The target was an AraC family transcriptional regulator from Pseudomonadota.

Target sequence: MKQQVRRVVARREPAPRSERYPDYQDVPRVMTVLVRDQATGEYNEPHVHRHGQLLYASNGVMRVATERGLWILPPKRALWIPSGVTHDQLMLSAVRMRSIYIEPQVCAGLGDHCKVLEIPGLLRELILALADQPIEYPQEGRNAHIVALILSELQAARTLPIEVPWPVDRRLVTVCEAILQDPGQDHSIGYWADRVGASSRTLIRLFVNETGLNFRHWLQQVRLATAIDRLDKGQSVGVIARDLGYASQSAFSAMFRRVMGESPREFLVRD

Starting binder sequence: MPDFPAKASDEDFAIFVRASQALYDGDPDGEDLIRRAASFSEEQLDAFLIFQFNQPVDLTIEELLEAYRAAR

The predicted pose of the binder on its target:
């Protein structure tokens, strides 16, 4: 059973469908900026490419998934996706995408795992300035400085700890998907175990082994991701706190600051 | 109801909870706690994880420890 599923997954087809936006990748430039607007609910199927990608939206929220992780990517932040990492994208709102494709030979300082980066005002303006150029922009002068500064700013960028680790066991995926759809729910392990036909002991062990987090911390990551999406949509901190099952706005804000390093209000006003 | 291990103590649960937090935080000073928690039997770890799963996620560590004492 599992071996047949693994064989199906391992039988990856040749590249053209699995590689997106070749016009921005097959050019003689160390980096290019993709300019594309996508509608709510639009889905970019799993794909892979040799370029590293800084997945950046100036507006909107998207869900990004890899085989082992899930991110709810807030606006004005970016996800670094290393060369060769298969990923998909679901637009949770209208998204103004300004993604950078970077040749792998200049990606060495950016790391070999996915991470969310802060995009401060200088870096944002550098990305937008390069985006205003033709894809095969003049490489000398101003653009050489812009490219060098983008790389320098990316290497120095602060990271945000907003990953939701994701399981592969089908029973655990069923549980995690249900929680992601309604993250304020508060069911016992027995409720979930009954729902997927497992013992509580089996389910608790699978959870830790496959996500690397106990459930308490995993749910906290899911609620954080949901909170980011709702903050972008203009919901008040008080409503979010109640809907996500926090005893008070203060309890929610304390959790948010502990994980994110800033309050929900500070997070919203970041430019 | 969760099945508490025969030899579990309030101190053992406190070690487990603080070790779990140190892992989550990436706290370099938590290595001794994590090592101590790793020595618990699978039965103890299962019981601690099940108990914690059934508590509200927003409890402080002290509130979680008090909930454990009350449940024993």
């Amino acid at each position: 059973m599992k071996q047949q599923v693994r064989r199906v997954v391992a039988r990856r087809e040749p590249a053209p469908r699995s590689e997106r936006y070749p016009d921005y990748q097959d050019v003689p430039r160390v980096m290019t900026v993709l300019v594309r607007d996508q509608a709510t609910g639009e889905y970019n199927e799993p794909h892979v490419h040799r370029h590293g990608q800084l997945l950046y939206a100036s507006n909107g929220v998207m869900r990004v998934a890899t085989e082992r992780g899930l991110w709810i990517l807030p606006p004005k932040r970016a996800l670094w996706i290393p060369s060769g990492v298969t990923h998909d994208q679901l637009m949770l709102s209208a998204v103004r995408m300004r993604s950078i494709y970077i040749e792998p030979q200049v990606c060495a300082g950016l790391g070999d795992h996915c991470k969310v980066l802060e995009i401060p005002g200088l870096l944002r303006e550098l990305i937008l300035a390069l985006a205003d150029q033709p894809i095969e922009y003049p490489q000398e002068g101003r653009n050489a400085h812009i490219v060098a500064l983008i790389l320098s700013e990316l290497q120095a960028a602060r990271t945000l700890p907003i990953e939701v680790p994701w399981p592969v066991d089908r029973r655990l995926v069923t549980v995690c998907e249900a929680i992601l759809q309604d993250p304020g729910q508060d069911h016992s392990i027995g409720y979930w175990a009954d729902r997927v036909g497992a013992s509580s002991r089996t389910l608790i062990r699978l959870f830790v082994n496959e996500t690397g987090l106990n459930f308490r911390h995993w749910l906290q990551q899911v609620r954080l991701a949901t909170a980011i999406d709702r903050l972008d949509k203009g919901q008040s901190v008080g409503v979010i706190a109640r809907d996500l099952g926090y005893a008070s706005q203060s309890a929610f804000s304390a959790m948010f600051r502990r994980v994110m390093g800033e309050s929900p209000r500070e997070f919203l006003v970041r430019d | 109801m969760p099945d508490f291990p025969a030899k579990a103590s309030d101190e053992d649960f406190a070690i487990f909870v603080r070790a779990s937090q140190a892992l989550y935080d990436g706290d370099p000073d938590g290595e001794d706690l994590i090592r101590r928690a790793a020595s618990f039997s699978e039965e103890q770890l299962d019981a601690f994880l099940i108990f914690q799963f059934n508590q509200p996620v927003d409890l402080t560590i002290e509130e979680l420890l008090e909930a454990y004492r009350a449940a024993r």

All structures and outcomes described here came from computational predictions, not from measurements of binding.

## Step 1: S20D+L49R

Modeling suggested that, upon the S20D+L49R changes, the binder gained affinity for the target. In the binder's first helix, S20 had only grazed target N214 and H217, whereas D20 packed against N214 and hydrogen-bonded to H217. In the third helix, R49 lay against target I204 and V208 as leucine had, probably using the hydrocarbon stretch of its side chain. The pair could not be credited separately here, and both changes entered the baseline.

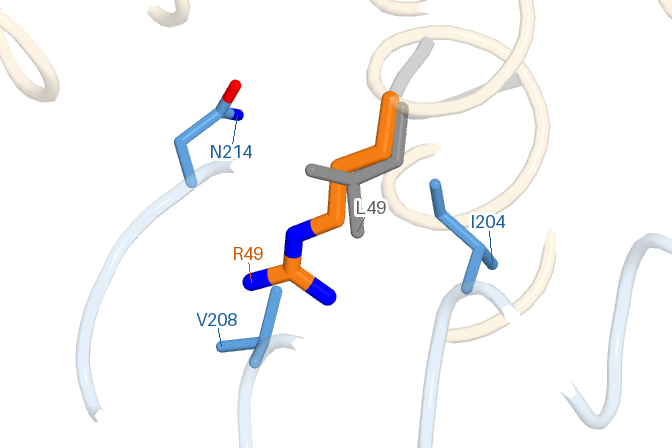
L49R beside target I204, V208 and N214, with the old side chain gray, the new one orange and target residues blue. Each close-up shows one of several predicted models, with close polar atoms joined by dashes; the description keeps to bonds found in a majority of the models.

## Step 2: V57W

The predicted affinity of the V57W variant, set against the baseline, came out about even. V57, in a binder loop, had rested on target R216, L219 and Q220. Tryptophan kept the latter two, reached R223 and Y246, and traded packing on R216 for a backbone hydrogen bond to it. The wider reach brought no clear benefit, and valine stayed.

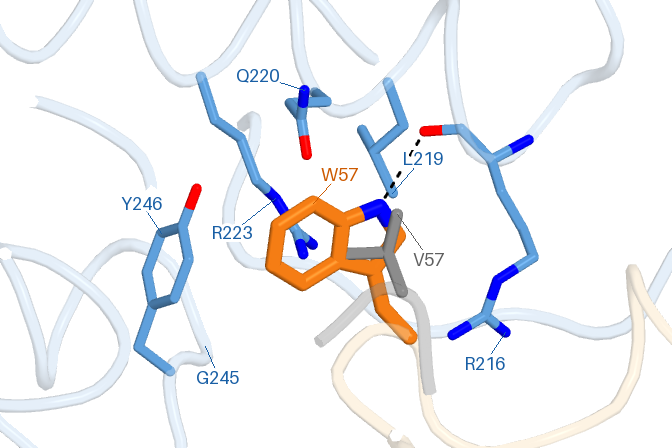
V57W with target R216, L219, Q220, R223 and Y246.

## Step 3: D20N

The D20N mutation compromised predicted affinity. Asparagine nearly matches aspartate in shape but lacks its charge, and it lost both the packing on target N214 and the hydrogen bond to H217. Binder Q21 picked up a bond to H217 without making good the loss. Since serine had also made little contact, the carboxylate seemed to matter, and D20 was kept.

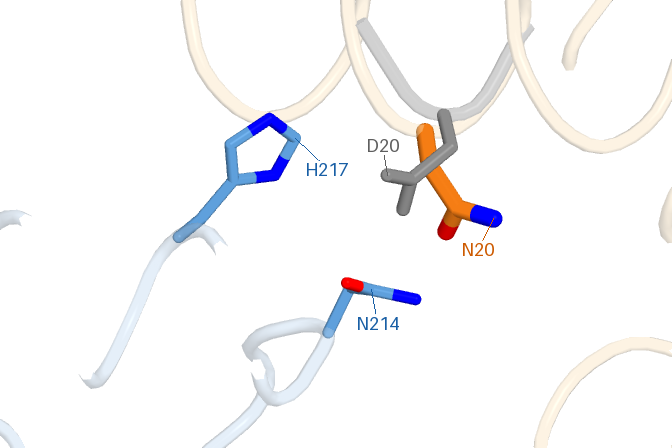
D20N with target N214 and H217.

## Step 4: Y24H+V57Q

The Y24H+V57Q substitutions were roughly neutral with respect to modeled affinity. In the binder's first helix, Y24 had packed on target L213 and H217 and hydrogen-bonded to Q221; histidine retained only the H217 contact. Q57 still lay against target R216 and L219, giving up Q220 but adding a backbone hydrogen bond to R216. Both positions appeared tolerant, although opposing effects could have canceled. Neither change was adopted.

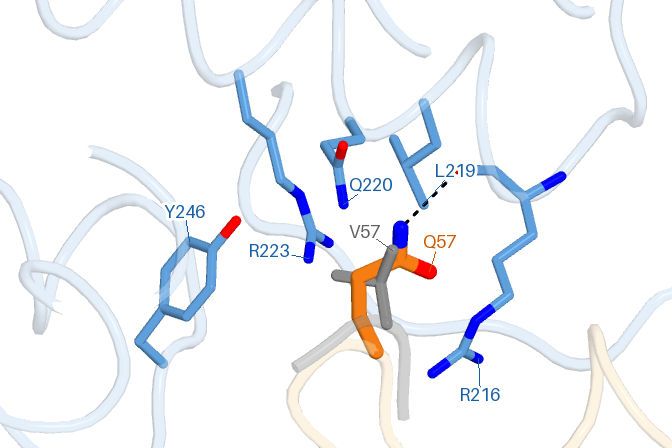
V57Q with target R216, L219 and Q220.

## Step 5: E43D

Modeling suggested that the binder retained its affinity after E43D. In its third helix, E43 had hardly met target R201, while the shorter aspartate formed a salt bridge with it. Exposed ion pairs often contribute little because water competes for both charges, which may explain the lack of gain. The baseline kept E43.

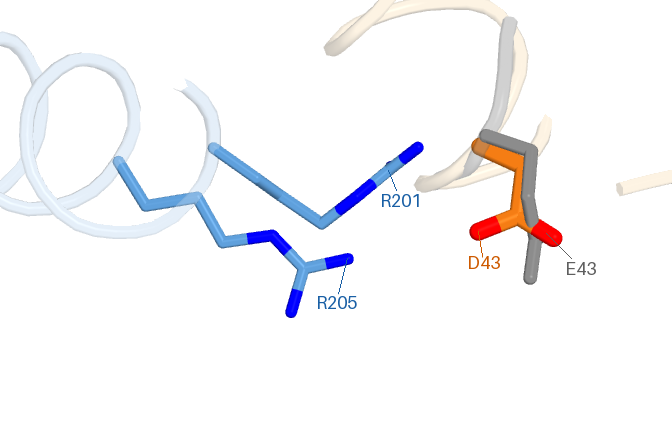
E43D with target R201 and R205.

## Step 6: Q52R

The Q52R variant fell behind the baseline in predicted affinity. Q52, in the binder's third helix, had hydrogen-bonded to target N214. Arginine gave up that bond and packed against target R216, bringing two positive charges together, while binder V57 lost contact with target L219. Repulsion and the missing bond were both plausible causes, and glutamine remained.

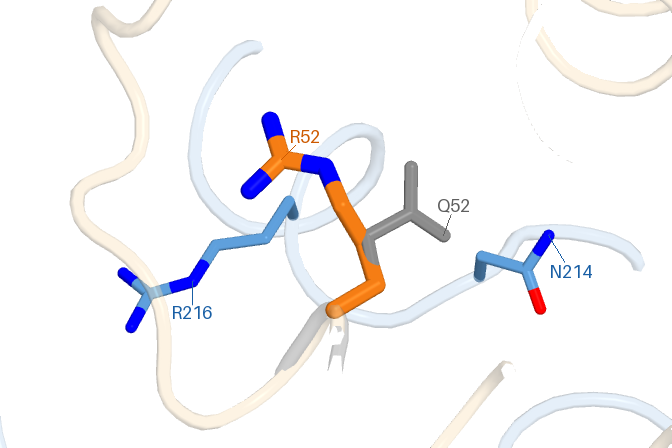
Q52R with target N214 and R216.

## Step 7: I50V

The I50V mutation weakened predicted binding. From the binder's third helix, I50 had touched target I189, S200 and I204; valine, one methyl group smaller, reached only I204. Salt bridges from binder E42 to target R205 and from binder D46 to target R201 also disappeared, though the backbone of binder D3 gained a hydrogen bond to R201. Isoleucine apparently filled this largely nonpolar site better and helped seat the helix, and it was retained.

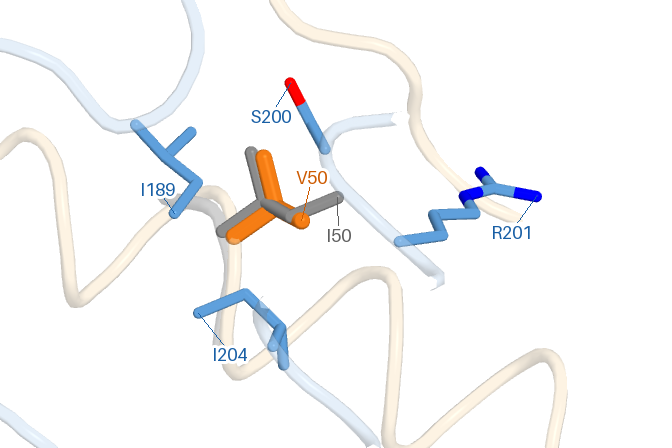
I50V with target I189, S200, R201 and I204.

## Step 8: R49E

The R49E substitution sharply reduced modeled affinity. Glutamate still touched target I204 but no longer V208, and neighboring binder I50 came away from target S200 and I204. Leucine and arginine had each spanned I204 and V208, suggesting that the position needed enough hydrocarbon to cover both. A carboxylate on a short chain probably suited that greasy surface poorly. R49 stayed.

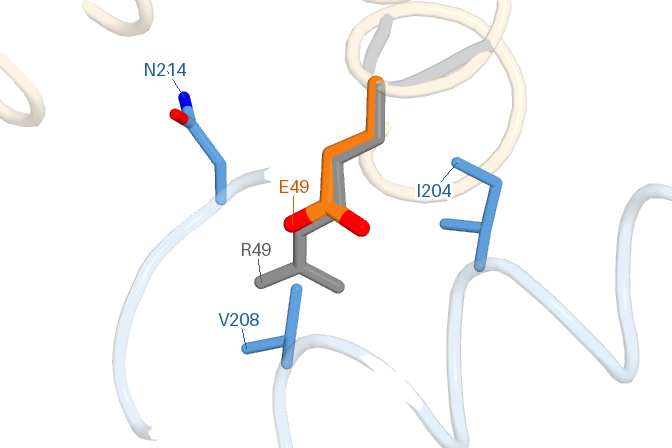
R49E with target I204, V208 and N214.

## Step 9: Q21H+F53L

Modeling suggested that, upon Q21H+F53L, the binder lost much of its affinity. Q21, in its first helix, had merely brushed target H217, but F53, in its third, had nestled among target S188, I189, W192, I204 and F215. The variant could not be placed reliably on the target, so its contacts were unknown. Loss of the aromatic ring was the likelier cause, though it was not tested alone. The pair was discarded.

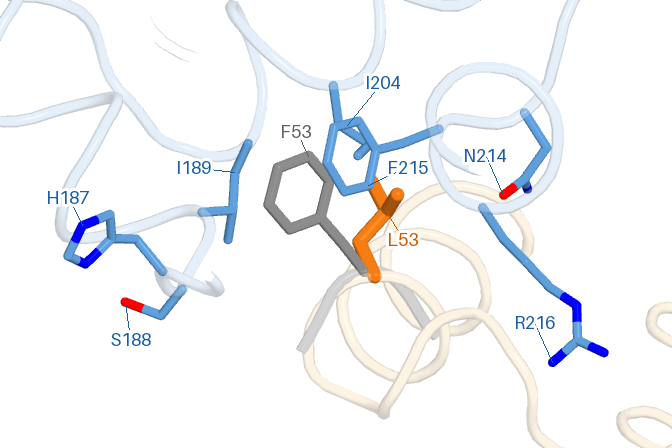
F53L laid onto the baseline pose, with target S188, I189, I204 and F215.

## Step 10: Q21F+L64I

Set against the baseline, the Q21F+L64I variant came out behind in predicted affinity. F21 packed on target H217, which glutamine had scarcely reached. Position 64, in the binder's fourth helix, only skimmed target R216 as either leucine or isoleucine. These contacts did not explain the decline, and neither change was carried forward.

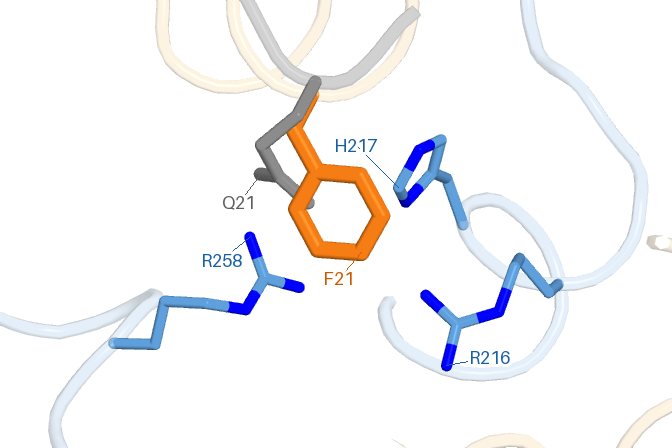
Q21F with target R216, H217 and R258.

## Step 11: Q21G+I50N

The Q21G+I50N mutations severely compromised predicted affinity, and no dependable binding arrangement emerged. Glycine removed a side chain with little target contact, but it also tends to destabilize helices. Asparagine put a polar amide where isoleucine had met target I189, S200 and I204. Damage at position 50 would agree with I50V, but either change could have contributed. The baseline stood.

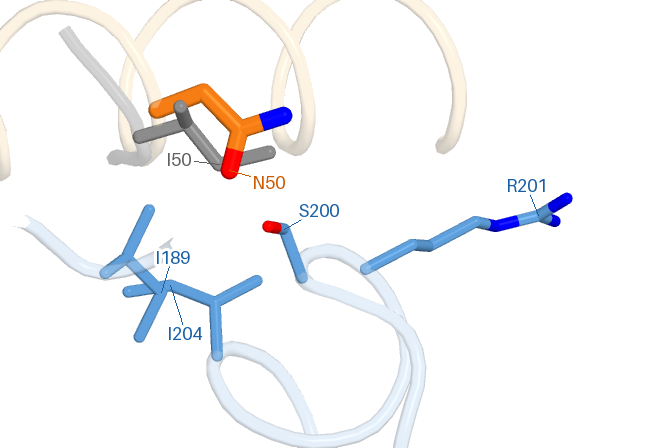
I50N laid onto the baseline pose, with target I189, S200, R201 and I204.

## Step 12: Q21T+F53H

The Q21T+F53H substitutions greatly reduced modeled affinity. T21 made no consistent target contact. H53 kept target I189 and F215 and formed a hydrogen bond between its backbone and that of I189, but it left S188, W192 and I204 for N214 and R216. Elsewhere, binder D20 switched its hydrogen bond from target H217 to N214, and binder D58 came near the like-charged target D186. A smaller, polar ring may have anchored the helix poorly, although the effect of Q21T was not separable. Both were dropped.

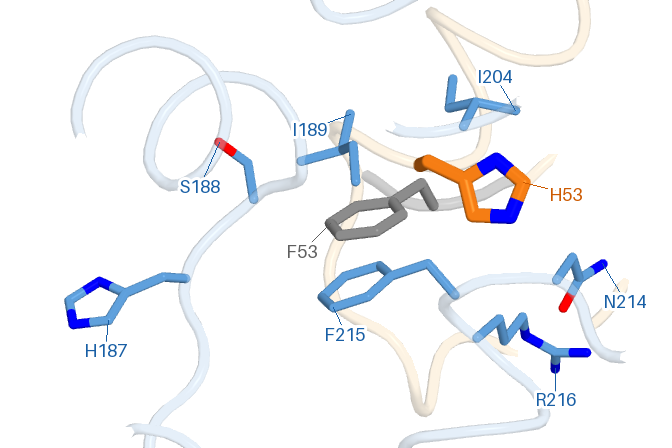
F53H with target S188, I189, I204, N214, F215 and R216.

## Step 13: Y24F

Modeling suggested that the binder kept its affinity upon Y24F. Removing the hydroxyl eliminated the hydrogen bond to target Q221, while the ring still packed on L213 and H217. As with histidine earlier, that bond appeared dispensable. With nothing gained, tyrosine remained in the baseline.

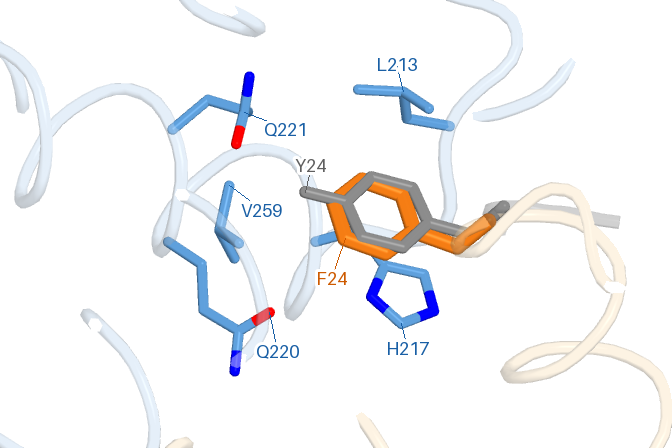
Y24F with target L213, H217 and Q221.

## Step 14: Y24L+I50V

The predicted affinity of the Y24L+I50V variant came out far behind the baseline. L24 held on to target H217 but lost L213 and Q221, and V50 made only glancing contact with target I189 and I204. The drop exceeded that for I50V alone, implying an added cost from leucine in this setting. Histidine had kept the same H217 contact without evident harm, so a flat ring may have been what mattered. Neither change was kept.

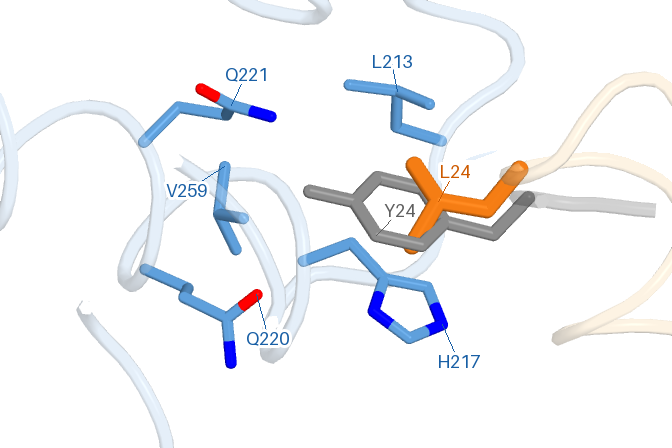
Y24L with target L213, H217 and Q221.

## Step 15: Y24T+D46K

The Y24T+D46K mutations cut predicted affinity steeply and left the binder without a credible placement. Threonine removed the ring that had lain on target L213 and H217. D46, in the binder's third helix, had packed against target R201 and R205 and formed salt bridges with both, so lysine would be expected to turn attraction into repulsion. The two effects could not be disentangled, and the baseline was unchanged.

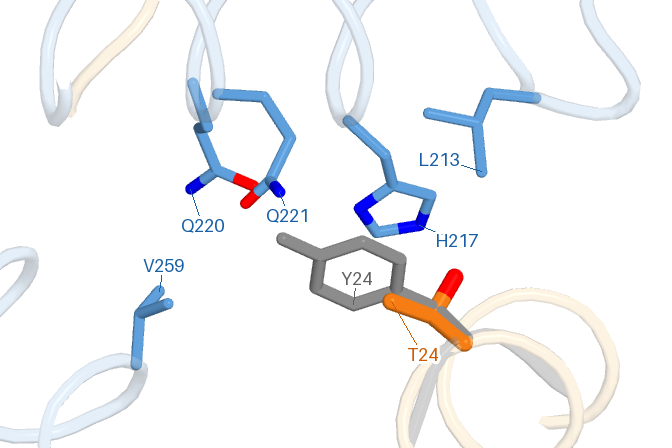
Y24T laid onto the baseline pose, with target L213, H217 and Q221.

## Step 16: F53W

The F53W substitution enhanced predicted affinity. Tryptophan preserved the packing on target S188, I189, W192, I204 and F215, extended it to F207, and hydrogen-bonded to the backbone of H187. Binder Y24 also gained contact with target V259. The larger indole probably filled the pocket more completely while offering an NH donor that phenylalanine lacks. W53 joined the baseline.

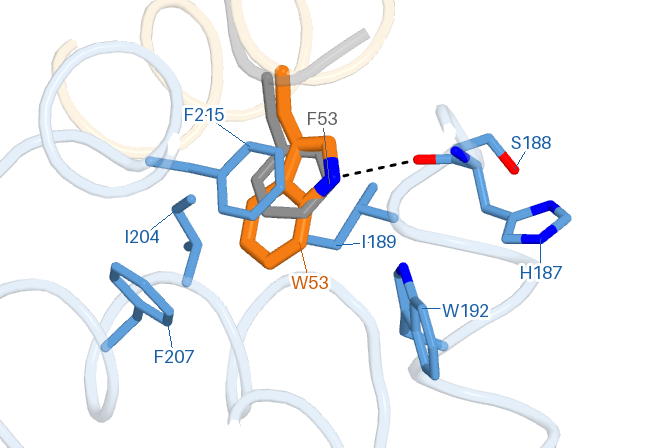
F53W with target H187, S188, I189, W192, I204, F207 and F215.

## What the target favored

The best design combined S20D, L49R and F53W. It surpassed the starting binder in predicted affinity, and its interface was modeled with confidence.

Final binder sequence: MPDFPAKASDEDFAIFVRADQALYDGDPDGEDLIRRAASFSEEQLDAFRIFQWNQPVDLTIEELLEAYRAAR

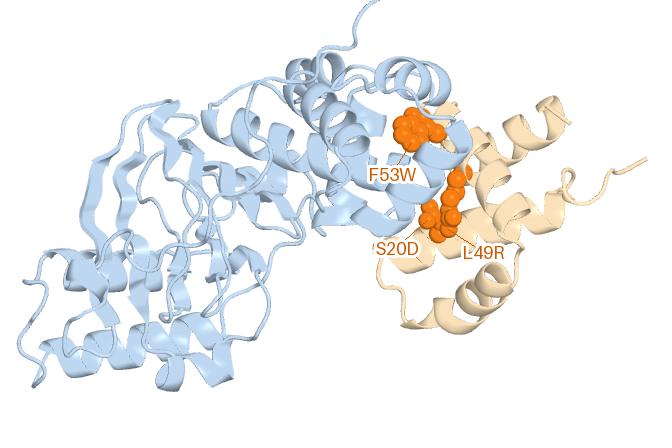
The final complex, with the target pale blue, the binder pale orange and the side chains that differ from the start as orange spheres.

The predictions favored an interface centered on the binder's third helix. Position 53 did best with a large aromatic side chain, tryptophan, in the pocket lined by target I189, W192, I204, F207 and F215. Beside it, position 50 preferred isoleucine to valine, and position 49 suited a side chain able to cover target I204 and V208.

Around this core, the models favored aspartate at binder position 20, facing target H217, and neutral glutamine at 52, facing target N214. An acidic residue at 46 complemented target R201 and R205, though it was never changed alone. Position 24 accepted aromatic rings without needing a hydroxyl, while positions 43 and 57 tolerated the changes tried without benefiting.

The predictions argued against glutamate at binder position 49, arginine at 52 near target R216, and asparagine at 20. With less certainty, because the changes came in pairs, they also discouraged smaller or polar residues at 53, a polar one at 50, nonaromatic ones at 24 and a positive charge at 46.